Side-chain swaps in a minibinder against a PepSY domain-containing protein

The target is a PepSY domain-containing protein from Sphingomonadaceae.

Target sequence: MIRTTLTALAVAALATAAPVFADRGPTQAETKAIVAKLAAAGFKSWNKIEYDPDGPKWKVDDARMLGGKTYDLQLDAKTYDIVRKDGD

Starting binder sequence: QNYYYGYIFALLLALLKNSGDKEAEALAEDIEEMYEEEFAETGEEAEDELDKKYLIELLKRMRKSGDPKIQKIYKDVVKEFRDELKDVLKKQ

Computed backbone of the complex, before any changes:
């Protein structure tokens, strides 16, 4: 049986157990661009902004419209356009 | 030019909440809670006045804070938006 690749797959599995390029917060410039997009879409505030390199994408938690409705948002990694809006 | 107060207010909240600094995050959360509570009483016709009111309150609290990260955010934003903020900063 020529499955020495099982050892290589085990090593690859160990490599995938490393942290997923630690999600990071935005820089000030990225924050300004994201705020412009969210404010234009009618959001007044939000909680965490994180860059997810596995997407890649931006994640915005609890983006809030006036009146209290909140959404979890996903933004395009390069343009910051809102590409997904999941209501709570 | 009053509509830019809403943008600067949202920017300050975002910078504070995403600073990694717990005192900055708590300040933003406190201001946001006060804003939302007053909005519930006054409705959306007051949005521009609420944006200005709570921008003023937030700037006041940031200026008085002894926290270095809050002070850095305050100075950076006030420096960038000096012309837009000149009237509200005089009311401090």
């Amino acid at each position: 049986m020529i499955r020495t690749t099982l050892t290589a797959l085990a090593v690859a599995a160990l490599a995938t157990a490393a942290p997923v390029f630690a999600d990071r917060g935005p820089t000030q410039a990225e924050t300004k661009a994201i705020v412009a997009k969210l404010a234009a879409a009618g959001f007044k505030s939000w909680n965490k902004i994180e860059y997810d390199p596995d997407g890649p994408k931006w994640k915005v938690d609890d983006a809030r419209m006036l009146g209290g409705k909140t959404y979890d948002l996903q933004l395009d990694a390069k343009t910051y356009d809102i590409v997904r809006k999941d209501g709570d | 030019q009053n509509y830019y107060y809403g943008y600067i207010f949202a920017l300050l909240l975002a910078l504070l909440k995403n600073s990694g600094d717990k005192e900055a995050e708590a300040l933003a959360e406190d201001i946001e809670e006060m804003y939302e509570e007053e909005f519930a009483e006054t409705g959306e016709e007051a949005e521009d006045e609420l944006d200005k009111k709570y921008l003023i309150e937030l700037l006041k609290r940031m200026r008085k804070s002894g926290d270095p990260k809050i002070q850095k955010i305050y100075k950076d934003v006030v420096k960038e938006f000096r012309d837009e903020l000149k009237d509200v900063l005089k009311k401090q």

All structures and effects on binding described here are computed predictions rather than measurements.

The first trial, E32Y, is predicted to improve binding. In the binder's second helix, Glu32 rests against the target's Ser45 and hydrogen-bonds to it. Tyrosine gives up that bond but lies across the target's Lys44, Ser45 and Arg64. Lysine and arginine have long hydrocarbon stems, which may be why a broad, uncharged side chain suits this basic patch. The variant becomes the parent, the design on which further swaps are made.

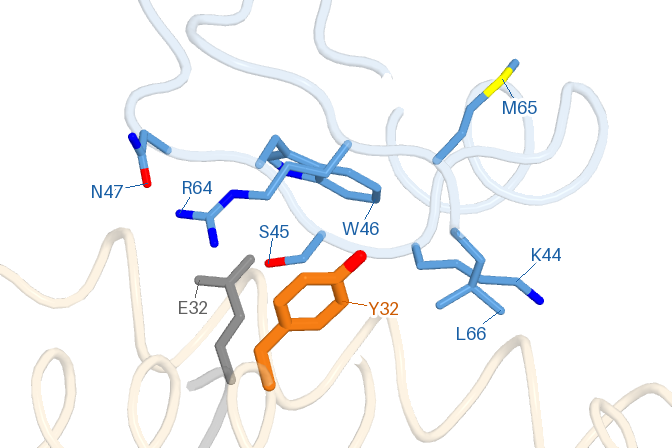
E32Y beside the target's Lys44, Ser45 and Arg64, with the old side chain gray, the new one orange and target residues blue. Each close-up shows one of several predicted models, with close polar atoms joined by dashes; the description keeps to bonds found in a majority of the models.

Computed binding goes up with N18Q, in the first helix. The binder's Asn18 hydrogen-bonds to the target backbone at Asn47 and Ile49, whereas the longer glutamine bonds to the target's Thr31. The binder's Lys17 also recovers a backbone bond to the target's Trp46, while its Leu15 loses packing against Thr31. These mixed changes do not clearly explain the gain. The swap is carried forward.

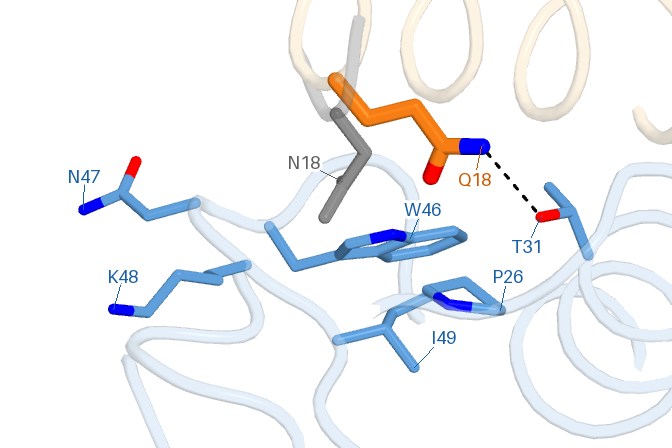
N18Q with the target's Thr31, Asn47, Lys48 and Ile49.

F39Y leaves predicted binding about the same. Either ring at this second-helix position leans on the target's Leu66, and the added hydroxyl finds no partner on the target. The parent keeps phenylalanine.

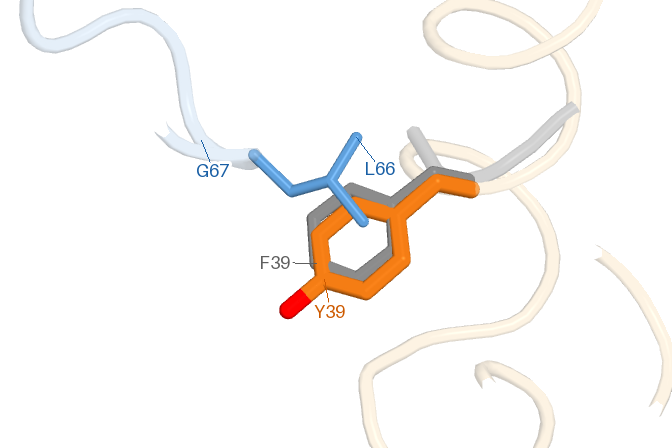
F39Y next to the target's Leu66 and Gly67.

The Q18I/Y32E/Y35F/E36H variant is expected to be a much weaker binder and is discarded. Its Ile18 touches the target's Pro26 and Thr31 but cannot make glutamine's hydrogen bond, and its Glu32 contacts only the target's Ser45. The binder's Phe35 keeps tyrosine's packing, while its His36 gains contacts with the target's Ser45 and Arg64. Removing both earlier favorable swaps plausibly contributes, although the loss cannot be assigned to any one change.

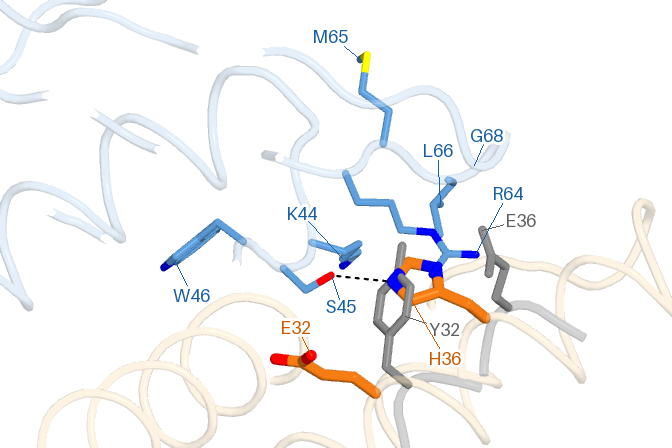
Y32E and E36H near the target's Lys44, Ser45, Arg64 and Leu66.

With E33D, computed binding is essentially unchanged. Neither acid makes lasting contact with the target from this second-helix position, so side-chain length probably matters little. The parent stays as it is.

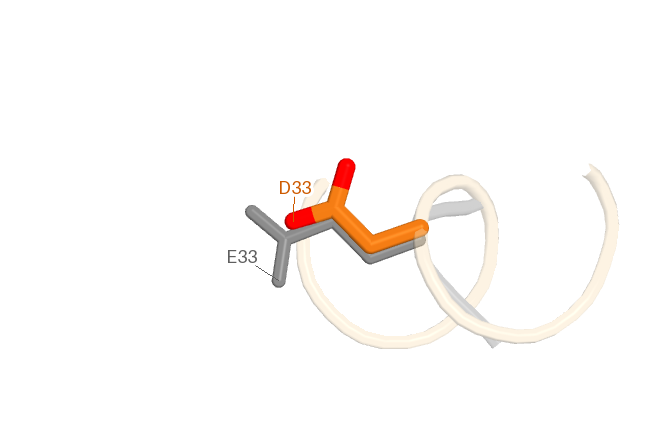
E33D, with no target residue near enough to be drawn.

The next trial, E29D/E37K/T42V/D67N, has no appreciable effect on predicted affinity and is not adopted. Shortening the binder's Glu29 breaks its salt bridge with the target's Arg64, which suggests that this bridge is dispensable. The other swaps, in the second helix and a loop, have no stable target partners before or after.

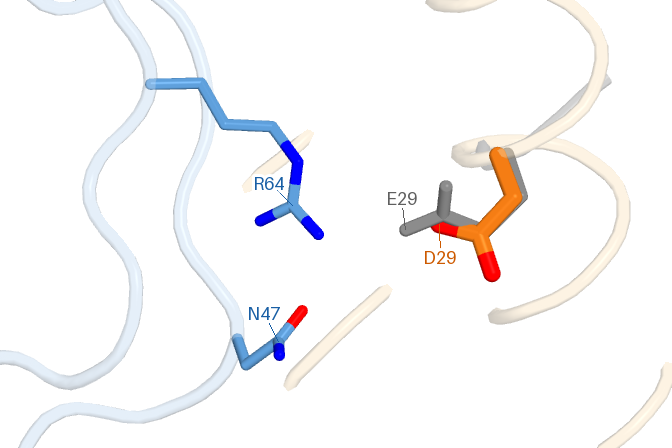
E29D with the target's Asn47 and Arg64.

L15Y/E33D/Y35L/E37K is expected to enhance affinity. In the binder's first helix, Tyr15 settles against the target's Thr31, which leucine only grazed. In the second, Leu35 keeps tyrosine's contact with the target's Leu66 but leaves Lys44, while the binder's Asp33 and Lys37 remain clear of the interface. Nearby, the binder's Tyr32 now reaches Leu66 and hydrogen-bonds to the target backbone at Met65, and the binder's Glu36 bonds to that backbone at Gly67. A smaller residue at binder position 35 may let the helix fit this stretch more closely, though the trial does not isolate that effect. All four swaps enter the parent.

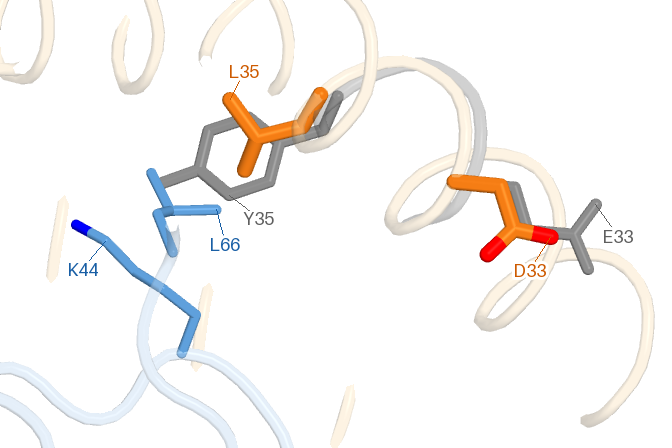
Y35L and E33D, shown with the target's Lys44 and Leu66.

Predicted binding holds steady under Y15D. Aspartate trades the ring's packing on the target's Thr31 for a hydrogen bond to nearby Gln28, and the binder's Gln18 picks up contacts with the target's Lys48 and Ile49. These changes may offset one another, or the position may simply contribute little. Tyrosine is retained.

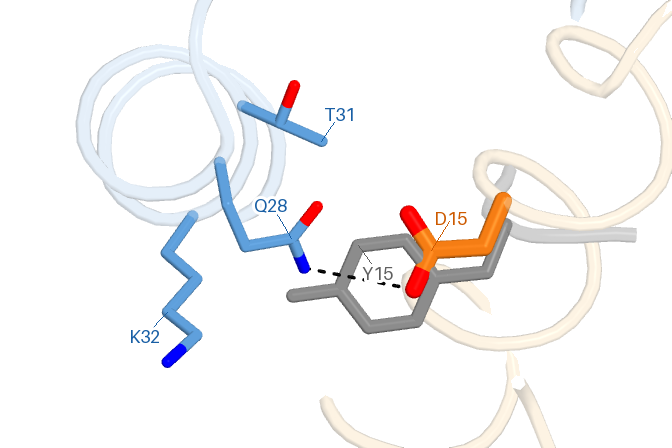
Y15D beside the target's Gln28, Thr31 and Lys32.

Y32M is expected to bind about as well as the parent, which remains in place. Methionine still covers the target's Lys44, Ser45 and Arg64, but loses Leu66 and the backbone bond to Met65. The binder's Asp33 meanwhile forms a salt bridge with Arg64. A flexible nonpolar chain can apparently stand in for the ring.

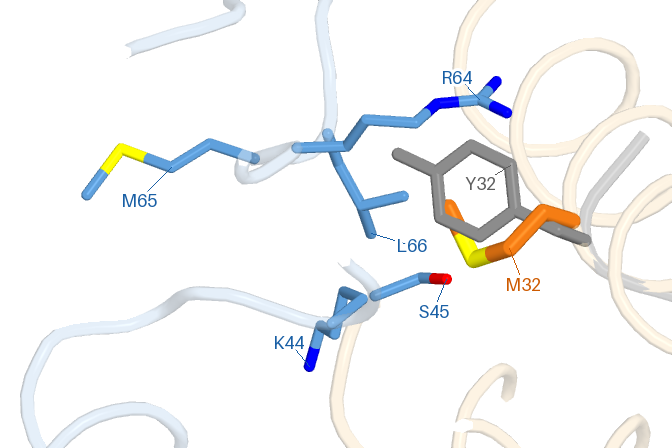
Y32M among the target's Lys44, Ser45, Arg64, Met65 and Leu66.

Computed binding hardly moves with Y32F, and the swap is not kept. Phenylalanine reproduces tyrosine's packing without the hydrogen bond to the target's Met65. Together with the methionine result, this suggests that the position rewards uncharged bulk and has little need of the hydroxyl.

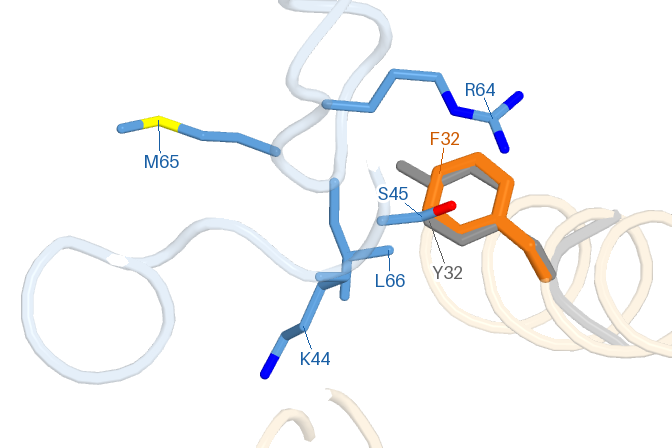
Y32F with the target's Lys44, Ser45, Arg64, Met65 and Leu66.

The reversion Y15L is predicted to be neutral. Leucine only brushes the target's Thr31, where tyrosine lay against it, so that packing seems unnecessary for the gain from L15Y/E33D/Y35L/E37K. The parent keeps Tyr15.

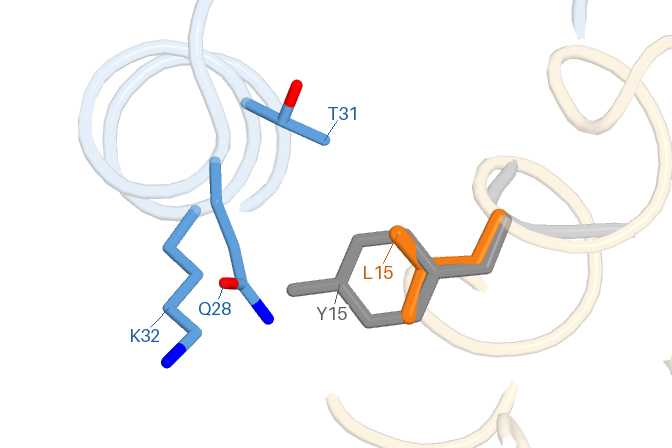
Y15L near the target's Gln28, Thr31 and Lys32.

Y15L/E25K/E29D/L35Y is predicted to impair binding and is set aside. The binder's Leu15 again loosens contact with the target's Thr31, its Lys25 has no lasting partner, and its Asp29 drops the bridge to the target's Arg64, which pairs with the binder's Glu36 instead. The restored Tyr35 packs against and hydrogen-bonds to the target's Lys44, while the binder's Tyr32 loses its bond to the target's Met65. Because Y15L is neutral alone and E29D is tolerated in an earlier combination, suspicion falls on L35Y. The charge reversal E25K, or a joint effect, cannot be excluded.

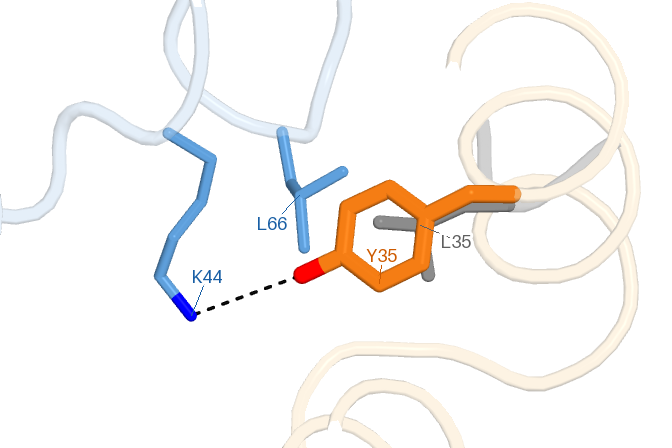
L35Y beside the target's Lys44 and Leu66.

A14Y makes little difference to expected affinity. In the binder's first helix, Ala14 sits against the target's Trp46, and tyrosine extends to the target's Thr31 and Ile49 as well. However, the binder's Tyr7 loses its hydrogen bond to the target's Lys32, and the binder's Leu11 and Tyr15 lose packing. The ring seems to gain contact at its neighbors' expense, and alanine stays.

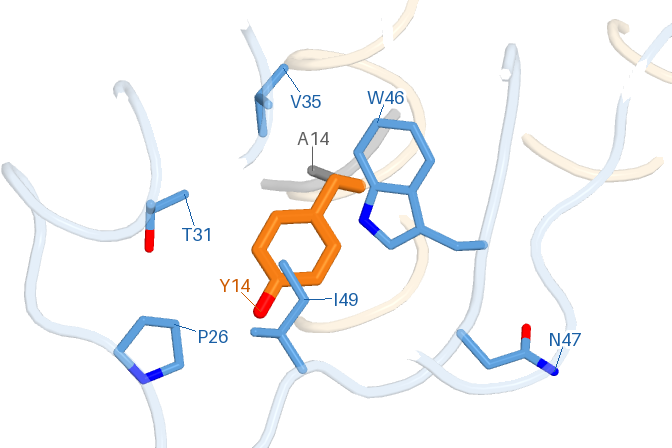
A14Y with the target's Thr31, Trp46 and Ile49.

Tried on the current parent, F39Y again leaves computed binding level. Both rings lie against the target's Leu66 and Gly67, and the hydroxyl adds no interaction. The swap is not carried forward.

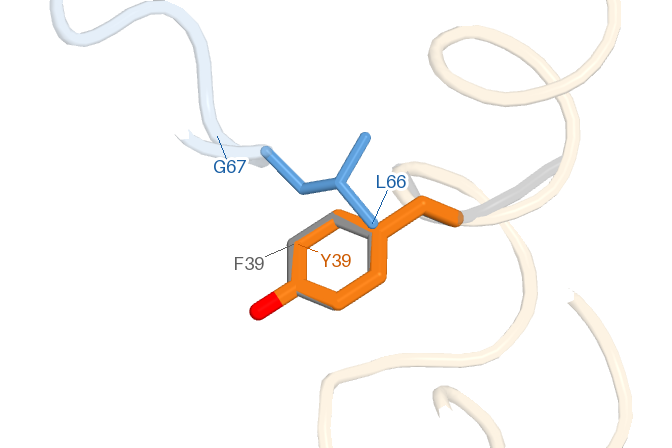
F39Y alongside the target's Leu66 and Gly67.

L11F is expected to reduce affinity sharply. In the binder's first helix, Leu11 nestles against Lys32 and Val35 of the target's helix. Phenylalanine keeps both and adds the target's Thr31, so the contacts alone do not explain the drop. One possibility is that the rigid, larger ring fits poorly between the helices. The parent retains leucine.

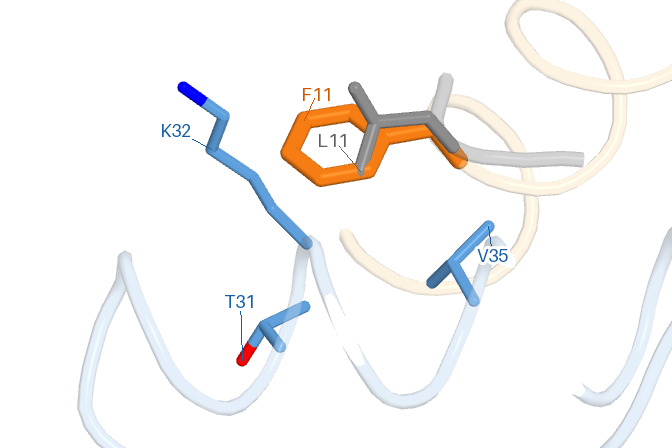
L11F against the target's Thr31, Lys32 and Val35.

Computed binding goes down steeply with Y7L/A10G/E47W/E80I, which is rejected. The variant cannot be placed reliably on the target, so only the parent's contacts offer clues. There, the binder's Tyr7 hydrogen-bonds to the target backbone at Lys32 and covers the target's Val35 and Ala36, while the binder's Ala10 skims the surface. The binder's Glu47 and Glu80 form salt bridges with the target's Lys44 and Lys32, respectively. The swaps remove the ring and both charges and put a helix-weakening glycine in the first helix, and any of these could contribute.

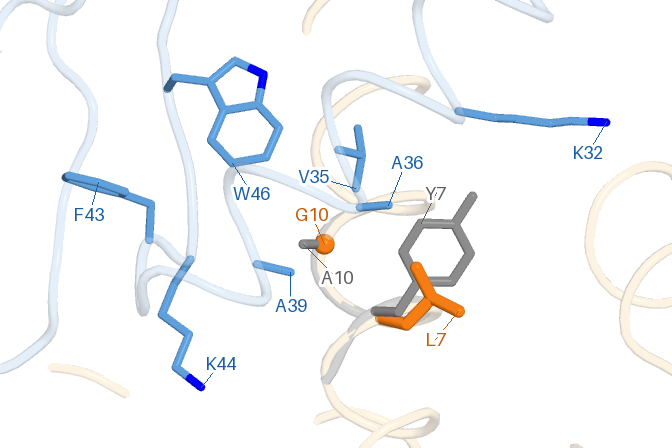
Y7L and A10G laid onto the parent's pose, near the target's Lys32, Val35, Ala36 and Trp46.

The best design is therefore the parent formed in the seventh trial, which carries L15Y/N18Q/E32Y/E33D/Y35L/E37K. It is expected to be a much stronger binder than the starting design, and its interface is predicted with confidence.

Final binder sequence: QNYYYGYIFALLLAYLKQSGDKEAEALAEDIYDMLEKEFAETGEEAEDELDKKYLIELLKRMRKSGDPKIQKIYKDVVKEFRDELKDVLKKQ

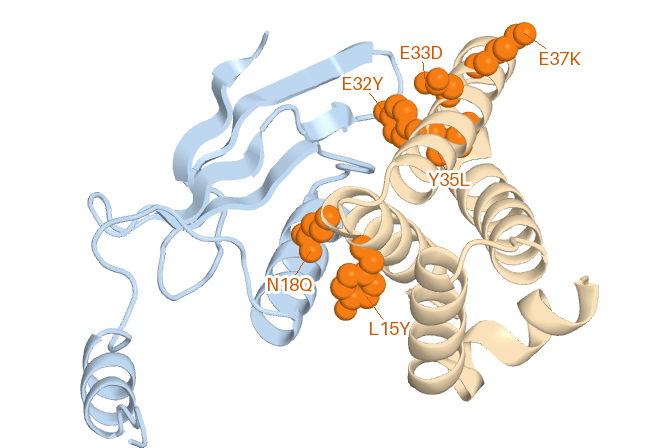
The final complex, with the target pale blue, the binder pale orange and side chains that differ from the start as orange spheres.

For this target, the predictions favor a binder whose first helix lies along the target's helix and Trp46, and whose second covers the target's Lys44, Ser45 and the stretch from Arg64 to Gly68. On the binder's first helix, they favor leucine over phenylalanine at position 11 and glutamine over asparagine at 18. Its Tyr7 and Lys17 supply packing and hydrogen bonds, though neither is tested alone, while positions 14 and 15 tolerate quite different side chains.

On the binder's second helix, position 32 does best with a large uncharged residue, whether tyrosine, phenylalanine or methionine. Leucine at 35 is tentatively preferred, and either phenylalanine or tyrosine serves at 39. The binder's Glu47, Asp51 and Glu80 pair with target lysines and seem prudent to keep, whereas its Glu29 salt bridge appears optional. The predictions argue against phenylalanine at binder position 11, glutamate at 32 and the combined Y7L/A10G/E47W/E80I change, and they caution against assuming that added contacts mean tighter binding.